The target is ribonuclease P protein component 1 from Nitrososphaerota, possibly just one domain of it. The site is mostly strand surface, mixing charged side chains with a few nonpolar and aromatic ones, plus some adjoining loop residues.

Target: MKTLEMPLCEIIGLETRISYSKNKQLVGLNGRTILETRNMLLIKTKDGKKEIPKSICEFVFYHNEKEVKINGSDLLKRSHERMENLS

Starting antibody Fv, heavy and light variable domains: VH: QVQLQQPGAELVKPGASVKLSCKASGYTFTDYFMHWVKQRPGRGLEWIGRIATESGYIAYNEKFKSKATLTVDKPSSTAYMALSSLTSADSAVYYCARLPRSKNSTSNYWGQGTTLTVSS VL: QAVVTQESALTTSPGETVTLTCRSSTGAVEEFDPSNWVQEKPDHLFTGLIGGTSNRVPGVPARFSGSLIGDKAALTITGGQTEDEAIYFCALQDGPDFVFGGGTKLTVL

This is the structural model for those sequences.
Amino acid sequence: MKTLEMPLCEIIGLETRISYSKNKQLVGLNGRTILETRNMLLIKTKDGKKEIPKSICEFVFYHNEKEVKINGSDLLKRSHERMENLS
Amino acid sequence: QVQLQQPGAELVKPGASVKLSCKASGYTFTDYFMHWVKQRPGRGLEWIGRIATESGYIAYNEKFKSKATLTVDKPSSTAYMALSSLTSADSAVYYCARLPRSKNSTSNYWGQGTTLTVSS
Amino acid sequence: QAVVTQESALTTSPGETVTLTCRSSTGAVEEFDPSNWVQEKPDHLFTGLIGGTSNRVPGVPARFSGSLIGDKAALTITGGQTEDEAIYFCALQDGPDFVFGGGTKLTVL
């Protein structure tokens, strides 16, 4: 099982799928993360750019061609802040 | 040294089903997605879908969702595509391929293709 | 669904530089939109050239380079050779989908 060892500051540019959400309309959404704020991911999908709240979603990121499942609550900081906590 | 081995040809009758194989070697099979691509003369390349070889998660091109079924067998490092209810429109060359999914990926390796002929 | 457009045919000469382009109907090809290039030679011999916009597949000659030029993805062949006569396909992503262009037939005279 993968740990949270990927550099979390580098989720920008990763293909992203929503595997679970409290908003059921978001489940299955697939795109590419192009921007991140403290609480949101901006995901470019077939239907345009969508702002996705982290806290209600579980994400699958495609990092190094592997699937990495992460609870959005574990992403509730900008990538810079996450890197500081890992060091 | 990455190799994707496909049978050269398959001959089937209209209305039947076929299961095309793609045996991978030279790399860790579960580290990469497997893609399937259709080529007909004068029609270029059509992406059929991809399968995440570790989890089994599939994304299909909507055009092929009722035609193709993608599976994998991890122990044999083999991907499969089943095509159902075959017609002459399904006669084509079918490729498996490791295609890039990120800005930093050099994954762009192709099998030699299987020529599928739906009998005349 | 996105439509990916390439030049249908281009002609070059040995030693010349030629650039093939790849345009998406959905808008500009942006920095985080990976573009990919594959070469087809007879008989259905496909060789991956570029992944992730600019990353040359190991073993591919250095004369092949991928980039973004304006709103398009591009494949540049610097100092083309007679063996580069082939059909070149690009692929772009549209959500989870790969969308191939129609291919560019490159003739080297």
């Amino acid at each position: 099982m993968k740990t949270l060892e990927m550099p979390l500051c580098e989720i920008i540019g990763l293909e992203t799928r929503i595997s679970y959400s409290k908003n059921k309309q978001l489940v299955g959404l697939n795109g590419r993360t192009i921007l991140e704020t403290r609480n949101m991911l901006l995901i470019k999908t077939k239907d345009g750019k969508k702002e996705i709240p982290k806290s209600i979603c579980e994400f699958v990121f495609y990092h190094n061609e592997k699937e990495v499942k992460i609870n959005g609550s574990d992403l509730l900081k900008r990538s810079h802040e996450r890197m500081e906590n890992l060091s | 040294q990455v190799q994707l081995q496909q049978p050269g040809a398959e001959l089937v009758k209209p209305g039947a089903s076929v299961k095309l194989s793609c045996k991978a070697s030279g790399y860790t099979f579960t580290d990469y997605f497997m893609h399937w691509v259709k080529q007909r003369p004068g029609r270029g390349l059509e992406w059929i879908g991809r399968i995440a070889t570790e989890s089994g998660y599939i994304a299909y091109n909507e055009k092929f969702k009722s035609k193709a079924t993608l599976t994998v067998d991890k122990p044999s490092s083999t991907a499969y595509m089943a095509l159902s209810s075959l017609t002459s429109a399904d006669s084509a060359v079918y490729y498996c391929a490791r295609l890039p999914r990120s800005k930093n990926s050099t994954s762009n390796y192709w099998g030699q293709g299987t020529t599928l002929t739906v009998s005349s | 669904q996105a439509v990916v457009t390439q030049e249908s045919a281009l002609t070059t000469s040995p030693g010349e530089t030629v650039t093939l382009t790849c345009r998406s109907s959905t808008g500009a090809v942006e920095e985080f939109d990976p573009s990919n290039w594959v070469q087809e030679k007879p008989d259905h011999l496909f060789t991956g050239l570029i992944g992730g916009t600019s990353n040359r597949v190991p073993g591919v000659p250095a004369r092949f380079s991928g980039s973004l030029i304006g709103d398009k993805a591009a494949l540049t062949i610097t100092g083309g050779q007679t063996e580069d006569e082939a059909i070149y396909f690009c692929a772009l992503q549209d959500g989870p989908d790969f969308v191939f262009g129609g291919g560019t037939k490159l003739t080297v005279l």

Numbering runs sequentially along each chain. Binder residues are labelled heavy or light, and all others belong to the target. Every structure and binding effect here is a computational prediction, not a measurement. Each round edits the parent, meaning the best design so far.

## Round 1: light 33 and 94

Light D33→W with light D94→P ranks worse than the starting design, which stays the parent. Light D33 in CDR-L1 forms a salt bridge with K44, and light D94 in CDR-L3 rests against K46. The edits remove negative charge beside these lysines, a plausible cost, but the variant has no reliable pose to inspect.

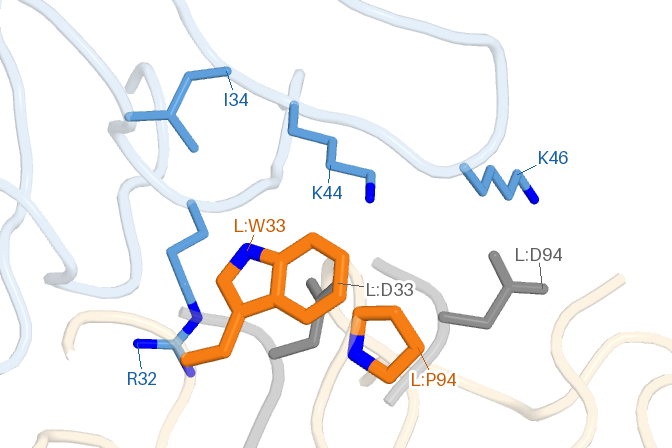
Light D33→W and D94→P near R32, K44 and K46, with old side chains gray, new ones orange and target residues blue. Only one of the repeated predictions is pictured each time, with dashes for its possible hydrogen bonds; the text counts only contacts that most of the models share.

## Round 2: heavy 107 and light 30

Heavy S107→A plus light E30→Q gives a poorer predicted binder and is dropped. Heavy S107 in CDR-H3 only grazes E65, while light E30 in CDR-L1 has no consistent partner. The variant's pose is uncertain, so contacts cannot explain the loss.

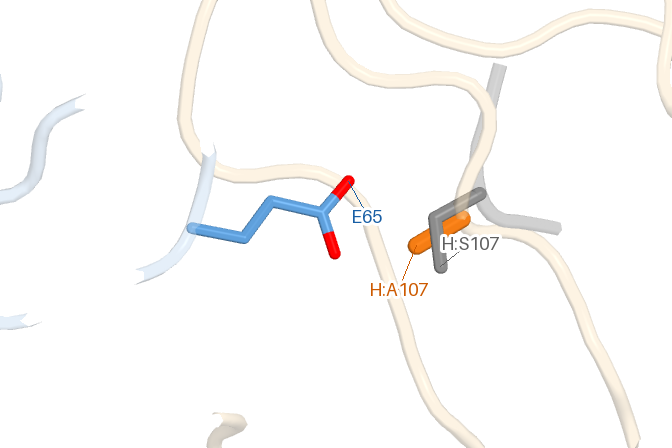
Heavy S107→A beside E65.

## Round 3: light 95

With light G95→V, predicted binding is stronger, and this becomes the parent. The CDR-L3 glycine only brushes N30 and K46, whereas valine packs against E15, N30 and G31. It probably fills space that glycine leaves empty, and G31 has no side chain to obstruct it.

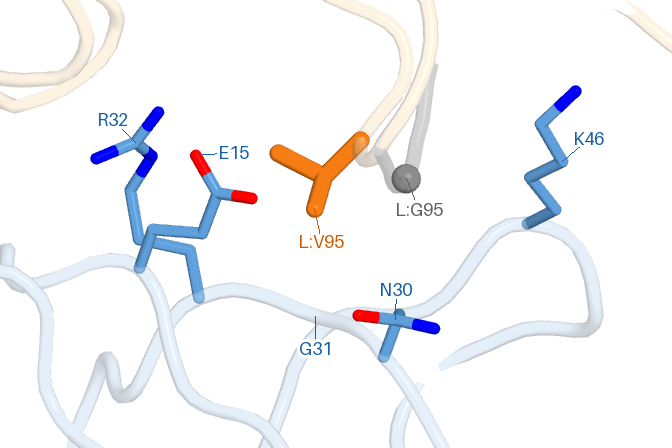
Light G95→V with E15, N30, G31, R32 and K46.

## Round 4: heavy 101 and light 94

Heavy R101→I together with light D94→Y is expected to enhance affinity, and both carry forward. In CDR-H3, isoleucine keeps arginine's backbone hydrogen bond to R32 and its packing on Y62 and E65, and adds packing on E15. The tyrosine makes less contact with K46 than aspartate does.

Elsewhere, heavy F33 gains a backbone hydrogen bond to E65, and light F32 settles against I12 and G13. A compact hydrophobe may suit the surface around Y62, though neither edit is tested alone.

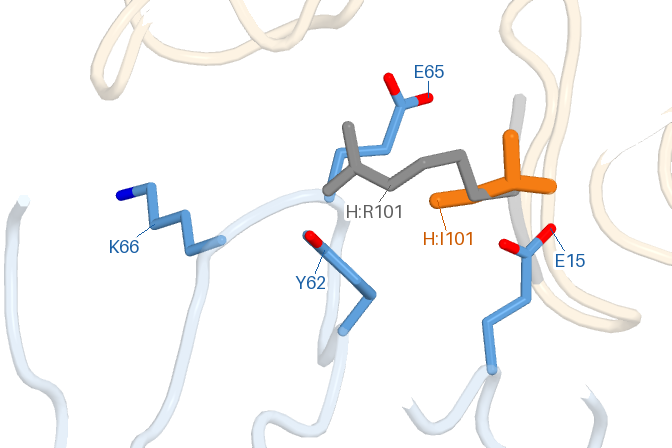
Heavy R101→I among E15, Y62, E65 and K66.

## Round 5: heavy 33

Heavy F33→Y ranks worse, so the parent stands. This CDR-H1 ring still lies against Y62, and the tyrosine now touches and hydrogen bonds to E67. However, the backbone bond to E65 disappears, as does heavy I101's packing on E15 and E65. Accommodating the hydroxyl seems to disturb more than it adds.

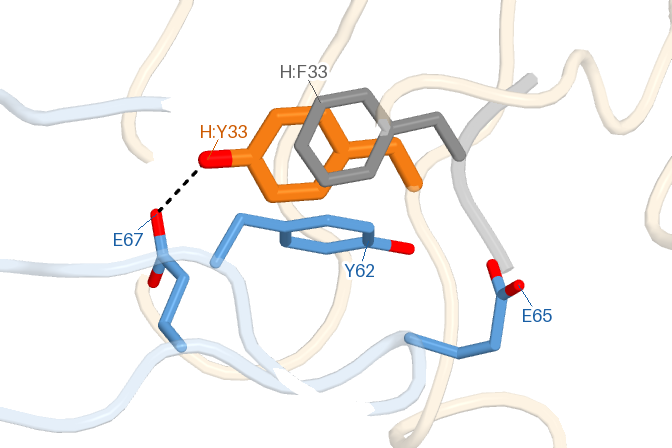
Heavy F33→Y with Y62, E65 and E67.

## Round 6: heavy 50

Heavy R50→H is expected to reduce affinity and is not kept. The CDR-H2 arginine makes a salt bridge with E15, which the shorter, mostly neutral histidine hardly reaches. Heavy F33's bond to E65 and heavy I101's packing on E15 also go. E15 apparently favors a long, positive partner here.

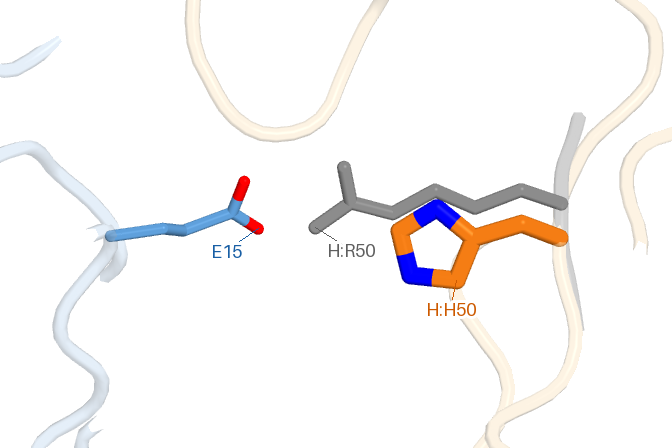
Heavy R50→H beside E15.

## Round 7: heavy 54

After heavy E54→Y, predicted binding is about the same, and the parent stays. The CDR-H2 glutamate leans on M1, while tyrosine finds no lasting contact. That touch at the target's N-terminus probably contributes little.

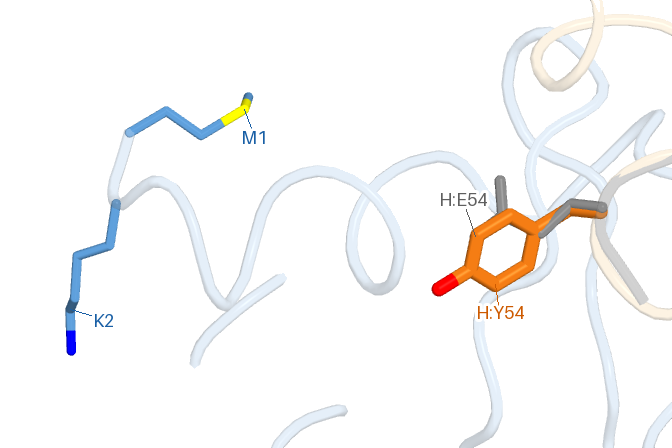
Heavy E54→Y near M1 and K2.

## Round 8: heavy 107

Heavy S107→N makes a better predicted binder and is adopted. Serine only skims E65, but the longer asparagine hydrogen bonds to it, and light Q93 gains a hydrogen bond to E15. The amide likely supplies a donor with enough reach for the E65 carboxylate.

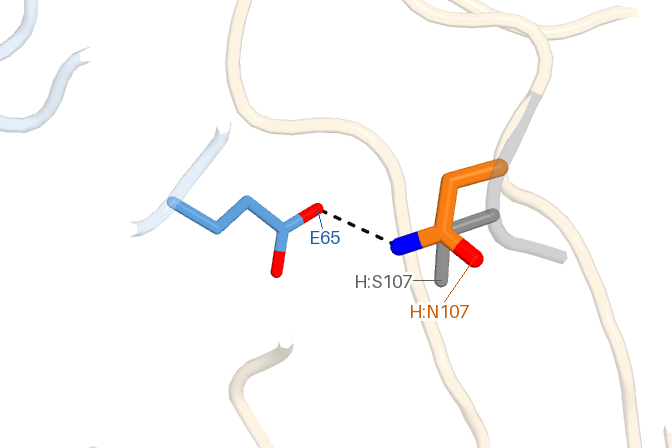
Heavy S107→N beside E65.

## Round 9: heavy 55

Heavy S55→R ranks level with the parent and is set aside. In CDR-H2, serine's hydrogen bond to E67 gives way to arginine packing on M1 and E67, apparently an even trade. No salt bridge forms, so placing opposite charges nearby does not guarantee pairing.

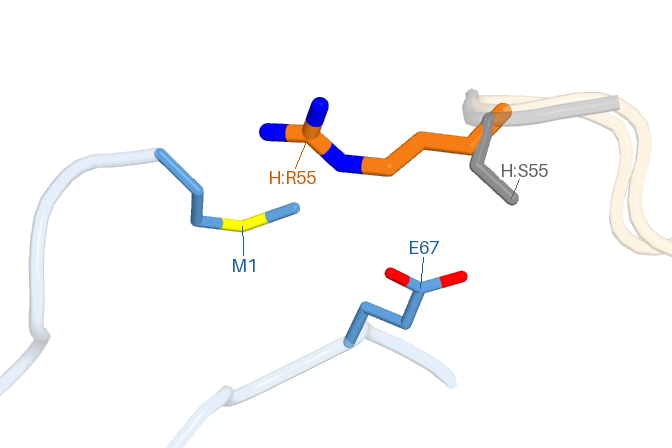
Heavy S55→R with M1 and E67.

## Round 10: light 96

Light P96→T is expected to be a much weaker binder, leaving the parent in place. The CDR-L3 proline has only glancing contact with N30 and K46, and threonine actually packs on E15 and N30. Yet light V95 and heavy I101 both lose their packing on E15, and heavy F33 loses its bond to E65. Proline restricts the backbone, so its likely job is holding the loop in shape.

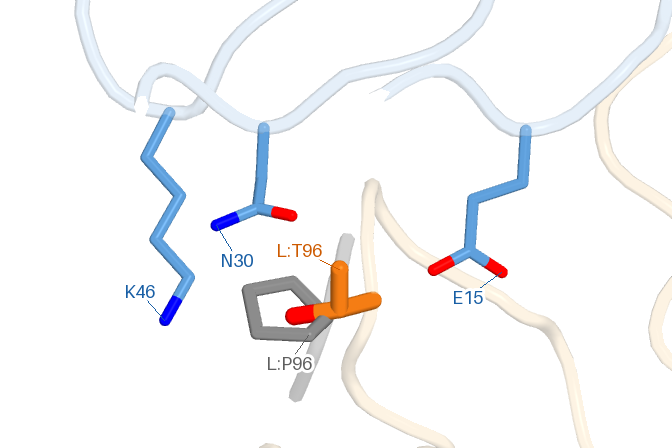
Light P96→T with E15, N30 and K46.

## Round 11: light 32

Light F32→M leaves predicted affinity essentially unchanged and is not carried forward. Methionine keeps this CDR-L1 position's packing on I12 and I34 and its backbone bond to R32, giving up G13. A long, flexible hydrophobe seems able to replace the ring.

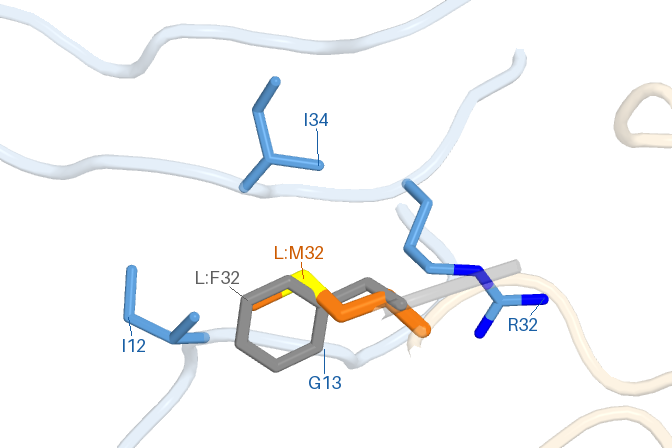
Light F32→M with I12, G13, R32 and I34.

## Round 12: heavy 101 and light 96

Combining heavy I101→L and light P96→N ranks far worse, and both are discarded. The isoleucine sits against E15, Y62 and E65, with the proline near N30 and K46, but no dependable pose emerges for their replacements. Given round 10, losing proline could be enough to explain this, so leucine's own effect is unknown.

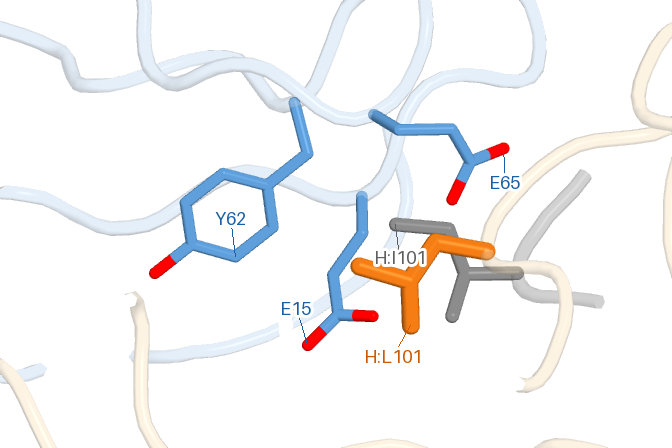
Heavy I101→L with E15, Y62 and E65.

## Round 13: heavy 33 and light 94

For heavy F33→L with light Y94→W, predicted binding is stronger, making this the new parent. Leucine preserves the Y62 packing and the backbone bond to E65. Tryptophan, like tyrosine, only brushes K46, and light P96 now packs on N30. Such similar contacts neither explain the gain well nor show which edit supplies it.

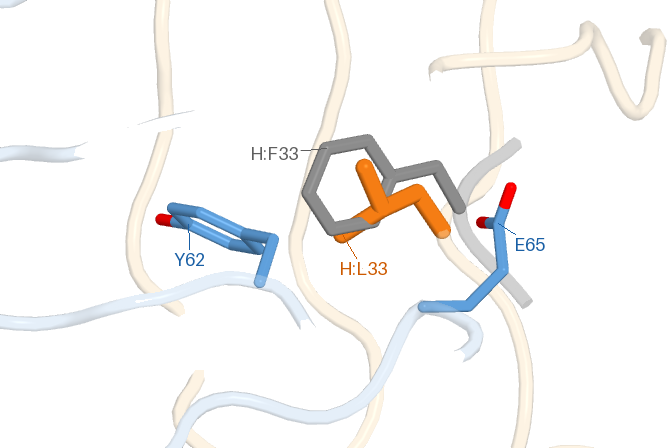
Heavy F33→L with Y62 and E65.

## Round 14: light 32 and 96

Light F32→L and light P96→Q yield a poorer predicted binder, so neither stays. Leucine loosens the packing on I12 and G13, while glutamine retains contact with N30. Heavy L33 and heavy N107 lose their bonds to E65, and light E30 loses a salt bridge with K44. Leucine's shorter reach, the missing proline or both could be responsible.

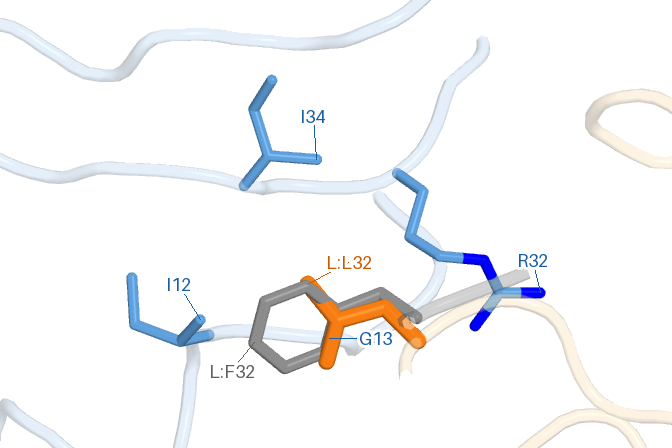
Light F32→L with I12, G13, R32 and I34.

## Round 15: light 95 and 97

Light V95→W plus light D97→W is expected to reduce affinity sharply and is rejected. At light 95, tryptophan keeps valine's contacts and extends to K44. At light 97, also in CDR-L3, the salt bridge with K46 vanishes with nothing replacing it. Light D33's bridge to R32 and the E65 bonds from heavy L33 and heavy N107 go too. Lost charge pairing and crowding are both plausible causes.

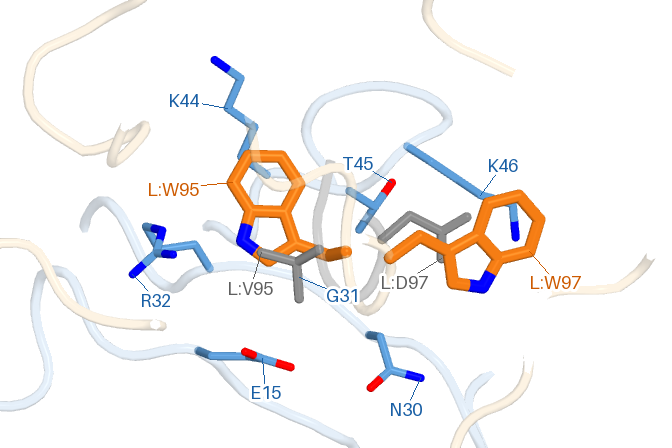
Light V95→W and D97→W with E15, N30, G31, R32, K44 and K46.

## Round 16: heavy 99 and light 33

With heavy L99→G and light D33→Y, predicted binding is far weaker, and the parent is retained. Heavy 99 in CDR-H3 only grazes E65 either way, though glycine may loosen the loop. Tyrosine gives up aspartate's salt bridges with R32 and K44, and heavy I101 loses its R32 bond and E15 packing. The missing charge is a likely contributor, but its share is unclear.

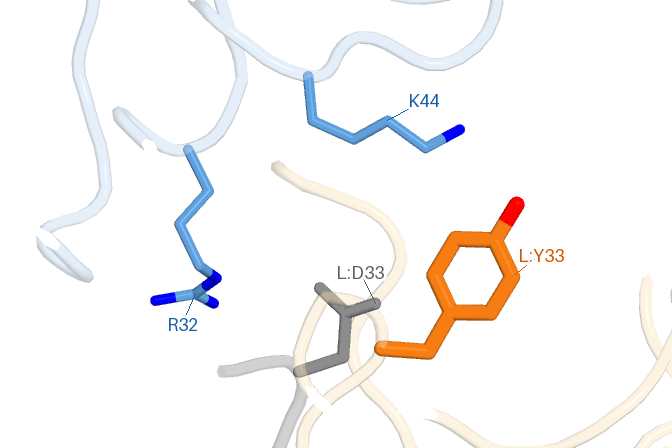
Light D33→Y with R32 and K44.

## Round 17: light 33 and 95

Light D33→R alongside light V95→I ranks worse and is dropped. Isoleucine touches the same residues as valine, while arginine replaces the bridges to R32 and K44 with a positive charge close to K44. Repulsion is the natural suspect, although the contacts around E65 also rearrange.

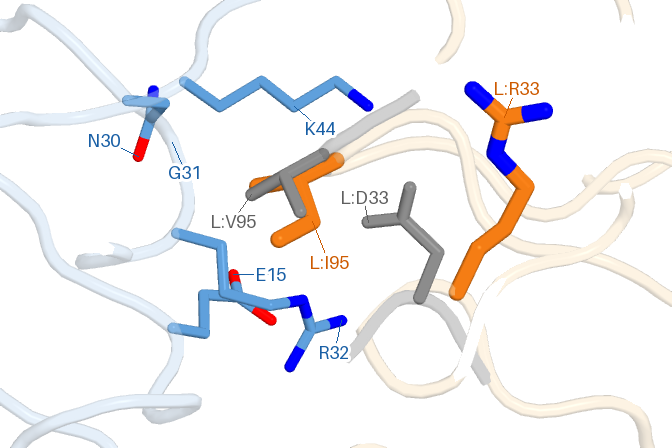
Light D33→R and V95→I with E15, N30, G31, R32 and K44.

## The resulting design

The best design overall is the parent from round 13. It carries heavy F33→L, R101→I and S107→N, plus light D94→W and G95→V. It ranks far better than the start, and its interface is predicted with confidence.

Final sequence: VH: QVQLQQPGAELVKPGASVKLSCKASGYTFTDYLMHWVKQRPGRGLEWIGRIATESGYIAYNEKFKSKATLTVDKPSSTAYMALSSLTSADSAVYYCARLPISKNSTNNYWGQGTTLTVSS VL: QAVVTQESALTTSPGETVTLTCRSSTGAVEEFDPSNWVQEKPDHLFTGLIGGTSNRVPGVPARFSGSLIGDKAALTITGGQTEDEAIYFCALQWVPDFVFGGGTKLTVL

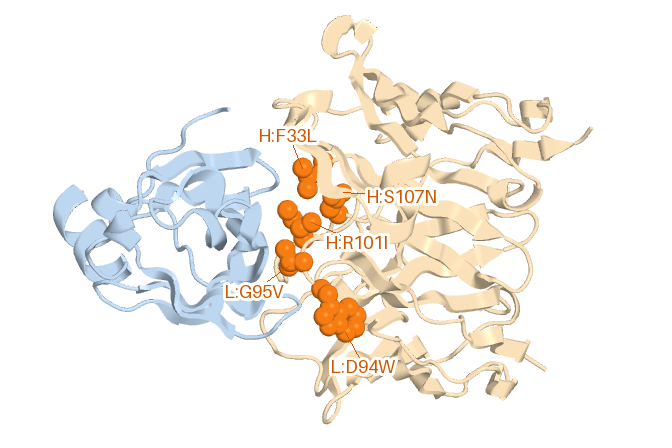
The whole final complex, target pale blue and binder pale orange, with side chains that differ from the start as orange spheres.

## What the target wants

The predictions favor compact nonpolar packing surrounded by matched charges. Light V95 covers E15, N30 and G31, while heavy L33 and heavy I101 meet Y62, although those two arrive in paired edits. At light 32, phenylalanine or methionine serves the I12 patch.

Among the polar contacts, the clearest preferences are heavy R50 for E15 and a donor such as heavy N107 for E65. The models also favor keeping acids opposite the basic patch: light D33 for R32 and K44, light E30 for K44, and light D97 for K46. That evidence comes only from paired edits. Heavy 54 and 55 tolerate the substitutions tried.

The predictions argue against replacing light P96, adding a hydroxyl to the ring at heavy 33, or putting bulky aromatics or positive charge in place of light D33 and D97. A new contact is no improvement in itself, since several poorer predicted binders gain one while disturbing the network around E15 and E65.